# Mutational analysis of a nanobody designed against barrier-to-autointegration factor A

The starting design is a nanobody (VHH) that lays its three CDRs and part of its framework across a largely helical face of barrier-to-autointegration factor A. All structures and binding outcomes described here are computed predictions, not measurements.

Target sequence: MSSTSQKHRDFVAEPMGEKSVQCLAGIGEALGHRLEEKGFDKAYVVLGQFLVLKKDEELFKEWLKDICSANAKQSRDCYGCLKEWCDAFL

Starting design: QVQLQESGGGLVQPGGSLRLSCAASGFIEDISFMYWVRQAPEKGLEWVSTINDDGDTIYYKDSVKGRFTVSRDNAKNTLYLQMNSLKPEDAAQYYCAKIIFYFGSDRKYLVAFFYRGQGTQVTVSS

Predicted structure:
């Protein structure tokens, strides 16, 4: 499916810089707070996890579920957002 | 360039302990994160721990919290993973990794460099 949210489109439209973790597609206020409590307060810190897991879709989604209880849709949206961002800027 | 080498793996019984070392060489950039990850046979990589860029704040996967402790010796550029109360599910190849983030002068541009060692094997068996 190629349907993407405005949040996803906004995030991948430019370099992430020091944007909040809540700017990532799929990461709303509840998930964002859980991530922030574990030190993942900036999108680039979550990018670090994505990279250390070799950008693997299943490994990243499994980690995201484990660390902040993301559901399947939230995990897919966050993965897709980071993947597309990396394709454009890395 | 940065090179990482893990050591200290081995065979232990359940309940035993091991201390892994990760020797880093090469230039260390200002903003970097270090990680412990592991991979069991027929499984994917699993995150274990993140050492924040301040070097003092360390985050652990919930299943290892209280049993594993990360420490550093900055003089030796060495990261340690003390593993206590080892369980069969902890058996894996353990890797240390480093990611260096570089931001442009306006903080809009970001480049990431990823480094990982060859790993060291931890086996837990009765």
């Amino acid at each position: 499916m190629s349907s993407t949210s405005q949040k996803h489109r906004d995030f991948v439209a430019e370099p992430m810089g020091e944007k909040s973790v809540q700017c990532l597609a799929g990461i709303g206020e509840a998930l964002g707070h859980r991530l922030e409590e574990k030190g993942f307060d900036k999108a680039y810190v979550v990018l670090g996890q994505f990279l250390v897991l070799k950008k693997d879709e299943e490994l990243f989604k499994e980690w995201l579920k484990d660390i902040c209880s993301a559901n399947a849709k939230q995990s897919r949206d966050c993965y897709g957002c980071l993947k597309e961002w990396c394709d454009a800027f890395l | 360039q940065v090179q990482l080498q893990e050591s200290g793996g081995g065979l232990v019984q359940p309940g035993g302990s091991l201390r892994l070392s990760c020797a880093a060489s090469g230039f260390i950039e200002d903003i970097s994160f270090m990680y412990w990850v592991r991979q069991a046979p027929e499984k994917g990589l699993e995150w274990v721990s993140t050492i924040n860029d301040d070097g003092d704040t360390i985050y652990y996967k919930d299943s290892v919290k209280g049993r594993f402790t990360v420490s550093r010796d900055n003089a030796k550029n060495t990261l340690y993973l003390q593993m206590n109360s080892l369980k069969p599910e902890d058996a894996a190849q353990y890797y240390c990794a480093k990611i260096i983030f570089y931001f442009g002068s306006d903080r809009k541009y970001l480049v990431a460099f990823f480094y990982r060692g060859q790993g060291t094997q931890v086996t837990v068996s009765s």

Numbering is sequential along each chain, with no antibody scheme applied, and residues belong to the binder unless marked as the target's. At the centre, F33, Y35, I99, F101 and F114 cover the target helix spanning Y44 to V52, and T50 hydrogen-bonds to target Q49. In CDR3, F103, R107 and L110 reach the target loop at M16 to E18. Elsewhere, Y59 rests on target K38 and G39, while framework K61 and D62 form salt bridges with target D66 and K38, respectively. Each mutant is built on the running best, initially this design, and compared with it.

## 1. K108L/L110Y

In CDR3, K108 grazes target P15, M16 and G17, and L110 lies against target M16 and W85. The mutant ranks far worse, with no reliable bound arrangement. Tyrosine may fit the leucine's site poorly, but its effect cannot be separated from the loss of lysine.

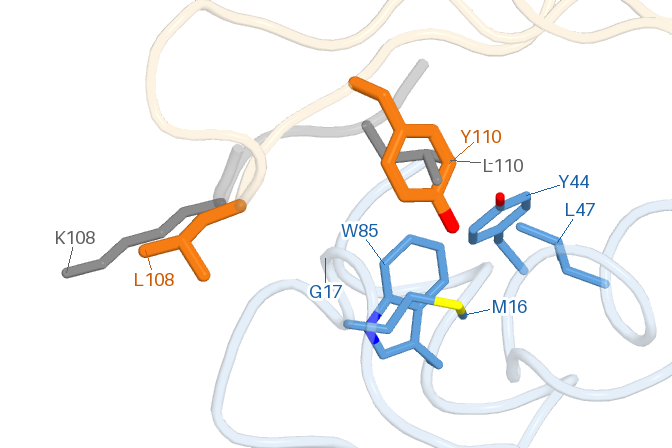
L110Y and K108L near target M16, G17 and W85, with old side chains gray, new ones orange and target residues blue. Throughout, dashed lines are the polar contacts of just the one model drawn; the text counts only contacts that most of the models share.

## 2. F33M/F103D/K108H/F114Y

Besides the peripheral K108, this mutant replaces F33 (CDR1) on target Y44 and V45, F103 on target G17 and Y44, and F114 (CDR3) on target V52. The modelled interface deteriorates sharply, leaving the placement uncertain. A carboxylate in place of the F103 ring is a plausible cause, though it is not tested alone.

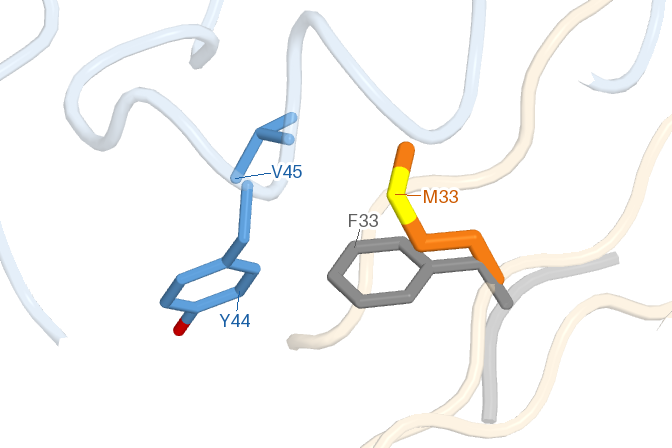
F33M beside target Y44 and V45.

## 3. I28T/T57L/I99V/Y109D

I28 (CDR1) and T57 (CDR2) have no persistent contacts. In CDR3, I99 covers target G48, L51 and V52, and Y109 brushes target P15. The mutant ranks better and becomes the running best.

L57 now reaches target G39, V99 retains target G48 and L51, and T28 and D109 stay peripheral. F103 gains target E18, and K108 forms a backbone hydrogen bond with target G17, while F33, W47 and Y59 lose some packing. The longer side chain at 57 or a resettled CDR3 may be responsible.

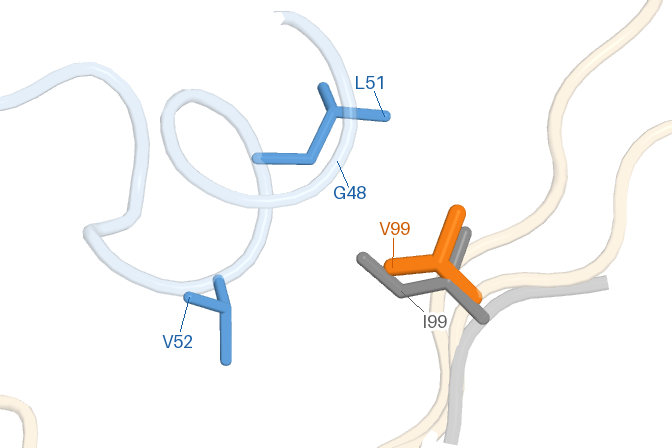
I99V against target G48, L51 and V52.

## 4. L57R/K108P/A112P/F114L

L57 touches target G39, and the K108 backbone bonds to target G17. A112 meets target L90, and F114 covers target L51 and V52. These mutations are predicted to impair binding severely, and no dependable complex emerges. Proline restricts the backbone and lacks an amide hydrogen, so the prolines may distort CDR3; arginine near target K38 could add repulsion.

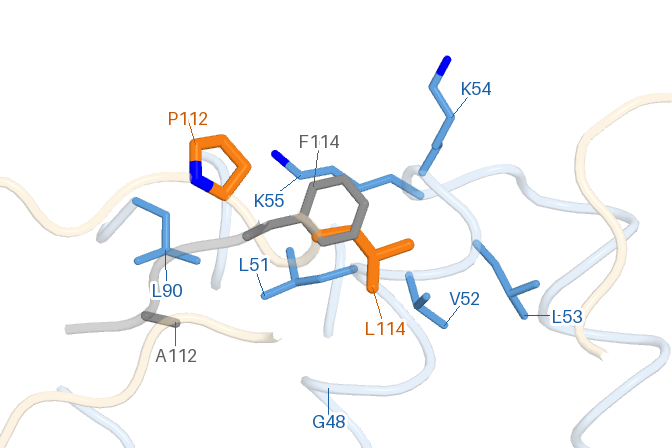
A112P and F114L, overlaid on the earlier pose, near target L51, V52 and L90.

## 5. I31T/Y35F/F101N/F103S

I31, F101 and F103 all contact target Y44, with F101 also on target L47 and F103 on target G17 and E18. Y35 (CDR1) lies over target G48, Q49 and V52. The mutant ranks far worse and cannot be placed reliably. Small polar side chains probably strip the nonpolar cover from target Y44, and losing the Y35 hydroxyl may contribute.

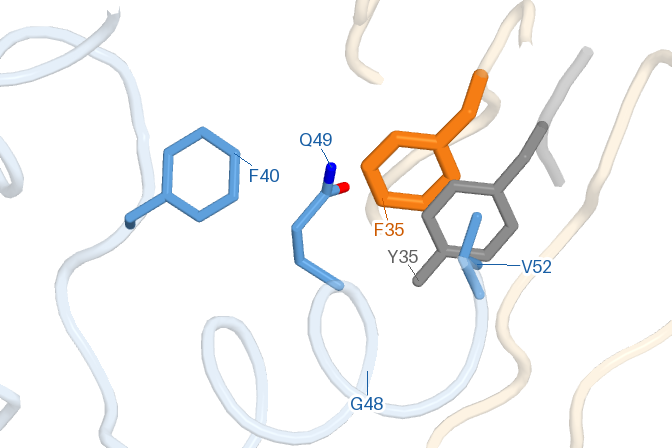
Y35F beside target G48, Q49 and V52.

## 6. Y59F/F101Y/F103Y/R107T

Y59 (CDR2) hydrogen-bonds to target K38 and touches target I67. F101 and F103 flank target Y44, and R107 forms a salt bridge with target E18. The modelled interface deteriorates greatly, with no well-defined pose. The mutations remove polar partners for the target and add hydroxyls to packed rings, either of which could be costly.

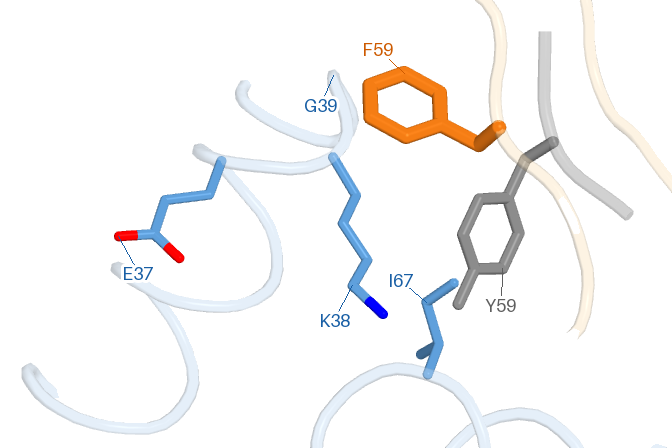
Y59F near target K38, G39 and I67.

## 7. F33I/F114L

F33 rests on target V45, and F114 on target L51 and V52. The pair is predicted to improve binding and is carried forward.

I33 keeps target V45, and L114 keeps target V52. Y35 gains a hydrogen bond to the backbone of target Q49, and framework L45 reaches target L53, although L57 leaves target G39 and F101 leaves target L47. Smaller side chains that remain hydrophobic may let the binder seat more comfortably on the helix.

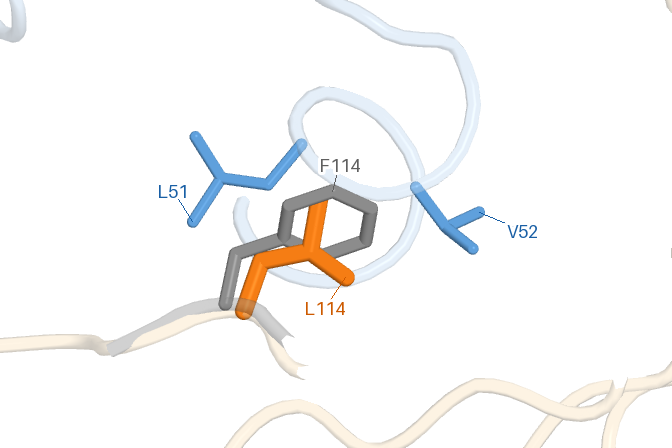
F114L against target L51 and V52.

## 8. Y35S/K108Q

Y35 hydrogen-bonds to the backbone of target G48 and Q49 and lies against both and target V52. K108 bonds to target G17 through its backbone. The mutant ranks far worse, and its binding mode is unresolved. Glutamine could make the same backbone bond, so the likelier cause is serine, which lacks tyrosine's reach and surface.

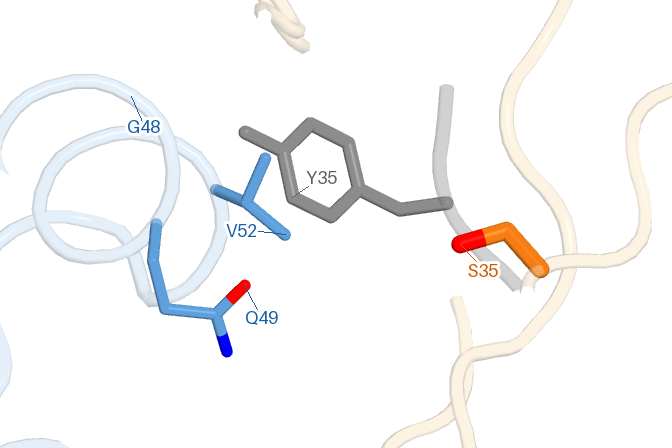
Y35S facing target G48, Q49 and V52.

## 9. D109P/L110Y

D109 skims target P15, while L110 contacts target M16 and Y44. The mutant ranks worse. Y110 keeps those partners and adds target P15, but the R107 salt bridge to target E18 disappears, as do the hydrogen bonds from K108 to target G17 and from Y35 to target Q49. A stiffer, bulkier CDR3 may pull these groups out of alignment.

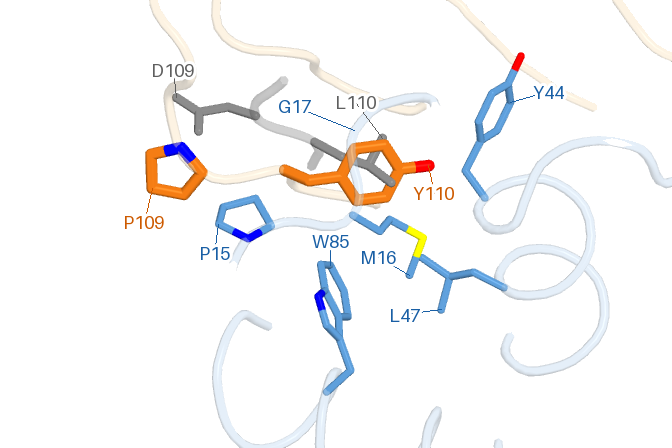
L110Y and D109P near target P15, M16 and Y44.

## 10. I33F/Y35I/F101N/L110D

I33 sits on target V45, and Y35 bonds to the target backbone at G48 and Q49. F101 and L110 share target Y44, with L110 also on target M16. Binding is predicted to be greatly impaired, with no credible pose. Isoleucine cannot supply the tyrosine's hydrogen bonds, and polar groups at 101 and 110 probably suit this nonpolar patch poorly.

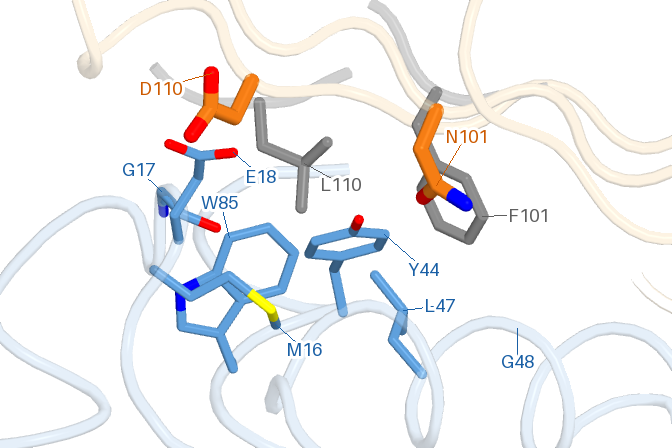
L110D and F101N, overlaid on the earlier pose, near target M16, Y44 and W85.

## 11. L57Y/S105P

L57 makes only glancing contact with target G39, and S105 (CDR3) has no regular partner. The modelled interface improves, and this mutant becomes the running best.

The binder shifts, and Y57 lies against target K38 and I67 while hydrogen-bonding to target W63 and D66. I33 gains target F40, W47 gains target V52, and L45 makes a backbone hydrogen bond with target K54. Y35 releases target G48, and L45 releases target L53. Tyrosine's ring and hydroxyl appear well matched to this mixed polar and nonpolar site, although P105 may help indirectly by stiffening CDR3.

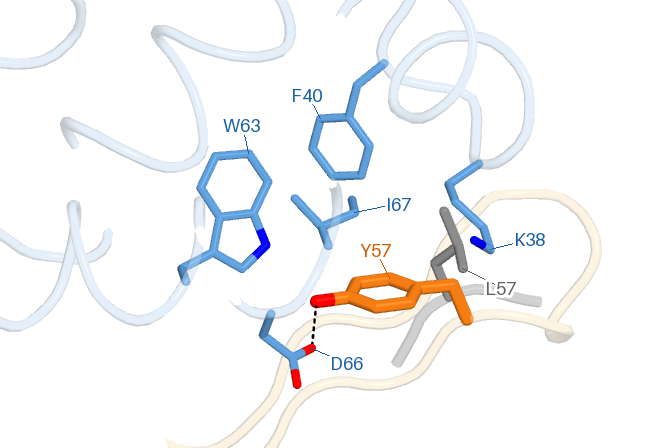
L57Y among target K38, W63, D66 and I67, with the old binder overlaid on the new pose.

## 12. V99I/K108H

V99 contacts target G48, and K108 now only grazes target P15. The mutant ranks about the same, so the running best is retained. I99 still meets target G48, H108 brushes target P15 and F89, and Y35 loses its hydrogen bond and packing with target Q49. Both mutations seem tolerated, and the contacts do not explain why the Y35 losses carry no evident cost.

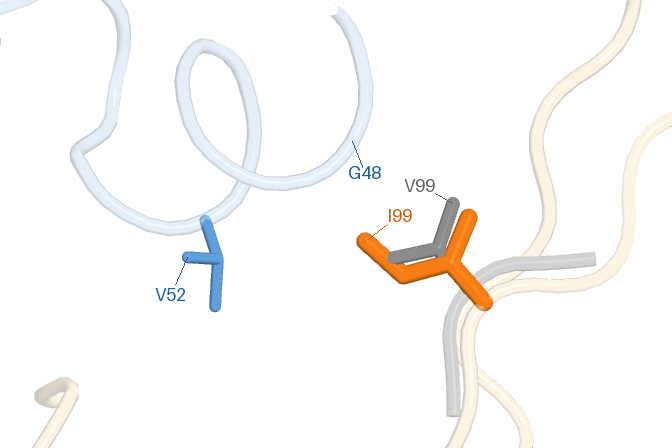
V99I beside target G48 and V52.

## 13. D53E/I100V/K108T/V111T

D53 (CDR2) lightly touches target K38 and G39, as K108 does target P15; I100 and V111 (CDR3) have no lasting contacts. Predicted binding is essentially unchanged, and the mutations are not kept. Of the new residues, only T108 brushes the target, at P15, while L110 regains target M16. These positions probably contribute little directly.

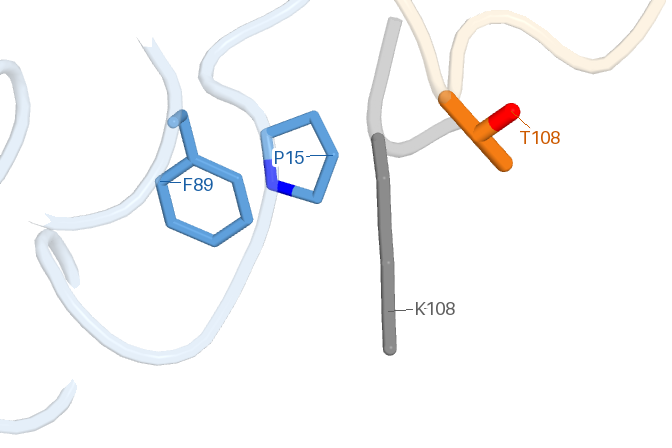
K108T near target P15 and F89.

## 14. Y57R/L110D

Y57 engages target K38, W63, D66 and I67, and L110 now lies against target W85 and L90. The mutant ranks far worse, with no trustworthy pose. Arginine would bring positive charge near target K38, and aspartate would have to shed water against a hydrophobic surface. Either could account for the result.

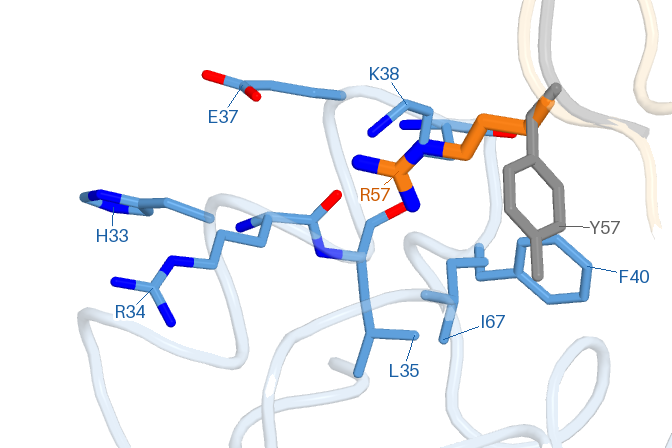
Y57R, overlaid on the earlier pose, near target K38, F40 and I67.

## 15. R107F/A112Y

R107 rests on target P15, and A112 just reaches target L51. The modelled interface deteriorates severely, and the binder's position becomes uncertain. There may be no room for a ring at 112, or CDR3 may need the charged, flexible arginine at its edge.

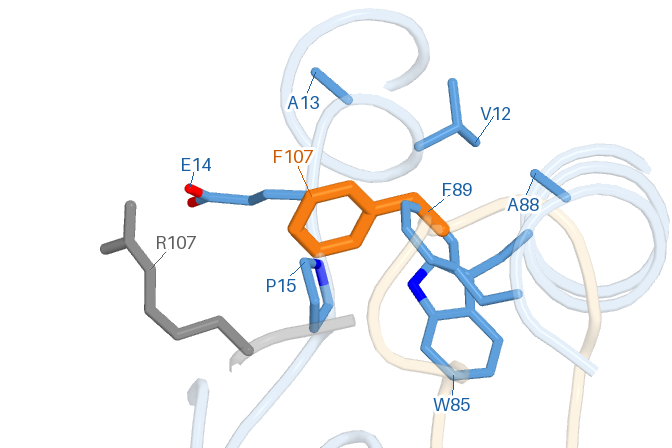
R107F, overlaid on the earlier pose, near target E14, P15 and F89.

## 16. I33Y/Y57F

I33 contacts target F40 and V45, while Y57 hydrogen-bonds to target W63 and D66 and touches target K38 and I67. The pair is predicted to impair binding.

In a shifted pose, Y33 retains only target V45, and F57 lies on target K38 and G39 without the hydrogen bonds. Y35 and L45 gain packing but lose their bonds to target Q49 and K54, respectively. This suggests that the Y57 hydroxyl helps set the pose, though added bulk at 33 may also matter.

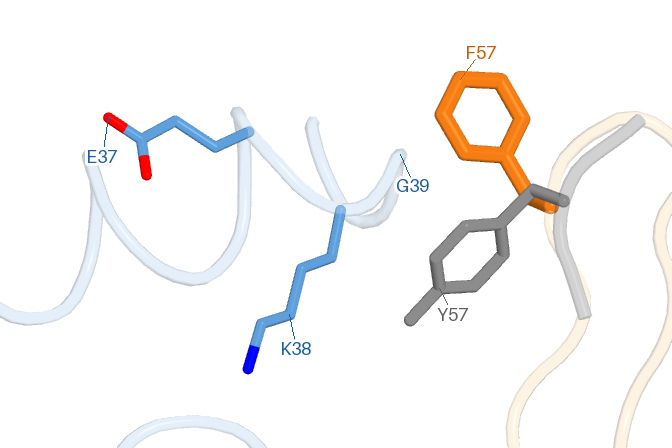
Y57F near target E37, K38 and G39, with the old binder overlaid on the new pose.

## 17. I33N/Y35F/D56G/R107W

I33 covers target F40 and V45, and Y35 bonds to the target Q49 backbone and touches target V52. D56 (CDR2) skims target K38, and R107 meets target P15. The mutant ranks far worse and yields no reliable complex. Likely contributors include a polar amide on a hydrophobic patch at 33 and the missing hydroxyl at 35.

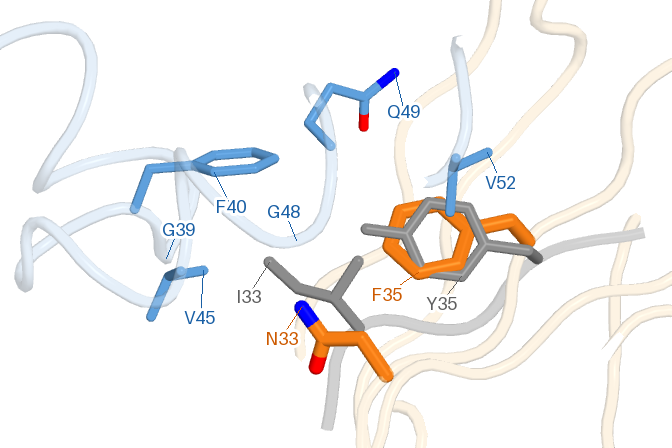
Y35F and I33N near target F40, V45, Q49 and V52.

## 18. N52F/L114I

N52 (CDR2) lies against target K38 and hydrogen-bonds to its backbone, while L114 grazes target V52. The modelled interface deteriorates.

The binder moves, putting F52 on target G39, F40 and V45 and I114 on target L51. I33 loses target F40, the Y35 hydrogen bond switches from target Q49 to G48, and L45 loses its bond to target K54. The new ring may displace I33, with its added packing failing to repay the lost polar contacts.

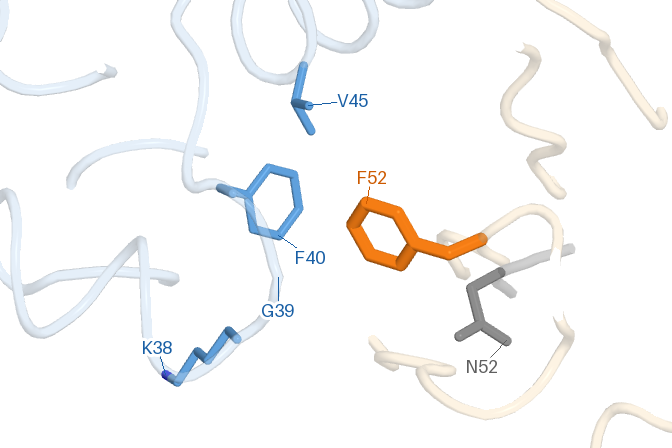
N52F near target K38, F40 and V45, with the old binder overlaid on the new pose.

## 19. Y35N/F101L

Y35 contacts target Q49 and V52, bonding to the backbone of the former, and F101 spans target Y44, L47 and G48. The mutant ranks worse. N35 keeps only target V52, L101 keeps target Y44 and L47, and F103 loses target G17. The smaller side chains probably cover the helix less well, despite extra packing by Y57 and V99.

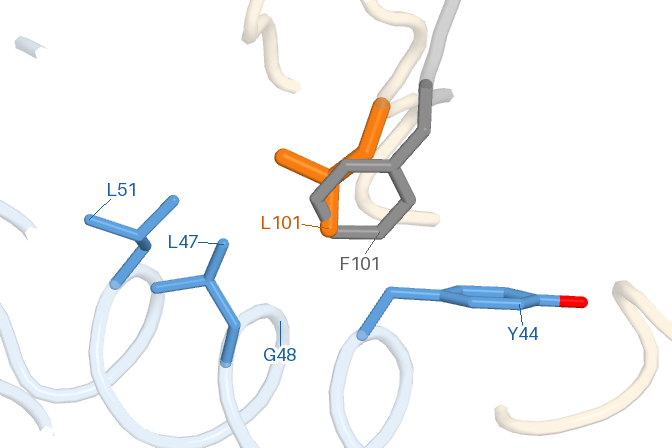
F101L against target Y44, L47 and G48.

## The final design and what the target favors

Mutant 11 is the overall best. It carries I28T/F33I/T57Y/I99V/S105P/Y109D/F114L, ranks far better than the starting design, and has a confidently predicted interface.

Final design: QVQLQESGGGLVQPGGSLRLSCAASGFTEDISIMYWVRQAPEKGLEWVSTINDDGDYIYYKDSVKGRFTVSRDNAKNTLYLQMNSLKPEDAAQYYCAKVIFYFGPDRKDLVAFLYRGQGTQVTVSS

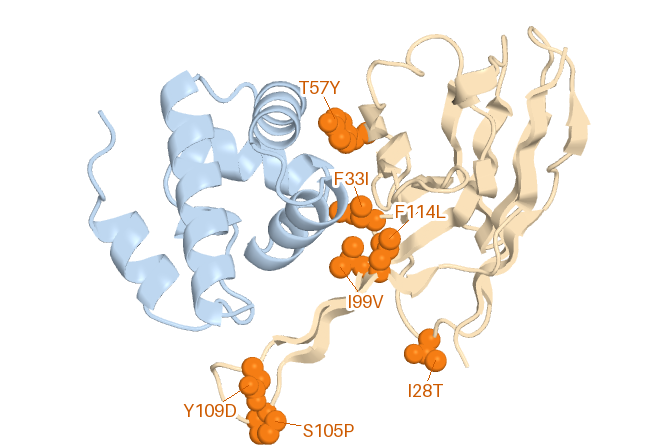
The final complex, with the target pale blue, the binder pale orange and side chains that differ from the start as orange spheres.

The predictions favor a close-fitting hydrophobic cover for the target's central helix: I33 on target F40 and V45, valine or isoleucine at 99 over target G48, and F101 and F103 around target Y44. L110 extends that cover to target W85 and L90. Larger is not always better, since aliphatic residues at 33 and 114, introduced together, outrank phenylalanines.

Tyrosine is favored where packing and hydrogen bonding coincide, at 35 against target Q49 and V52 and at 57 among target K38, W63, D66 and I67. Hydrogen bonds from T50, N52 and L45 to target Q49, K38 and K54, respectively, support this arrangement. Positions 53, 100, 108 and 111 tolerate some modest changes.

The predictions disfavor polar or charged replacements at 33, 101, 103 and 110, loss of either tyrosine, arginine at 57, and new aromatic rings at 52, 107, 110 or 112. Proline is accepted at 105, away from the target, but appears only in poorer mutants at 108, 109 and 112. Because every mutant combines several mutations, these preferences for individual positions remain inferences.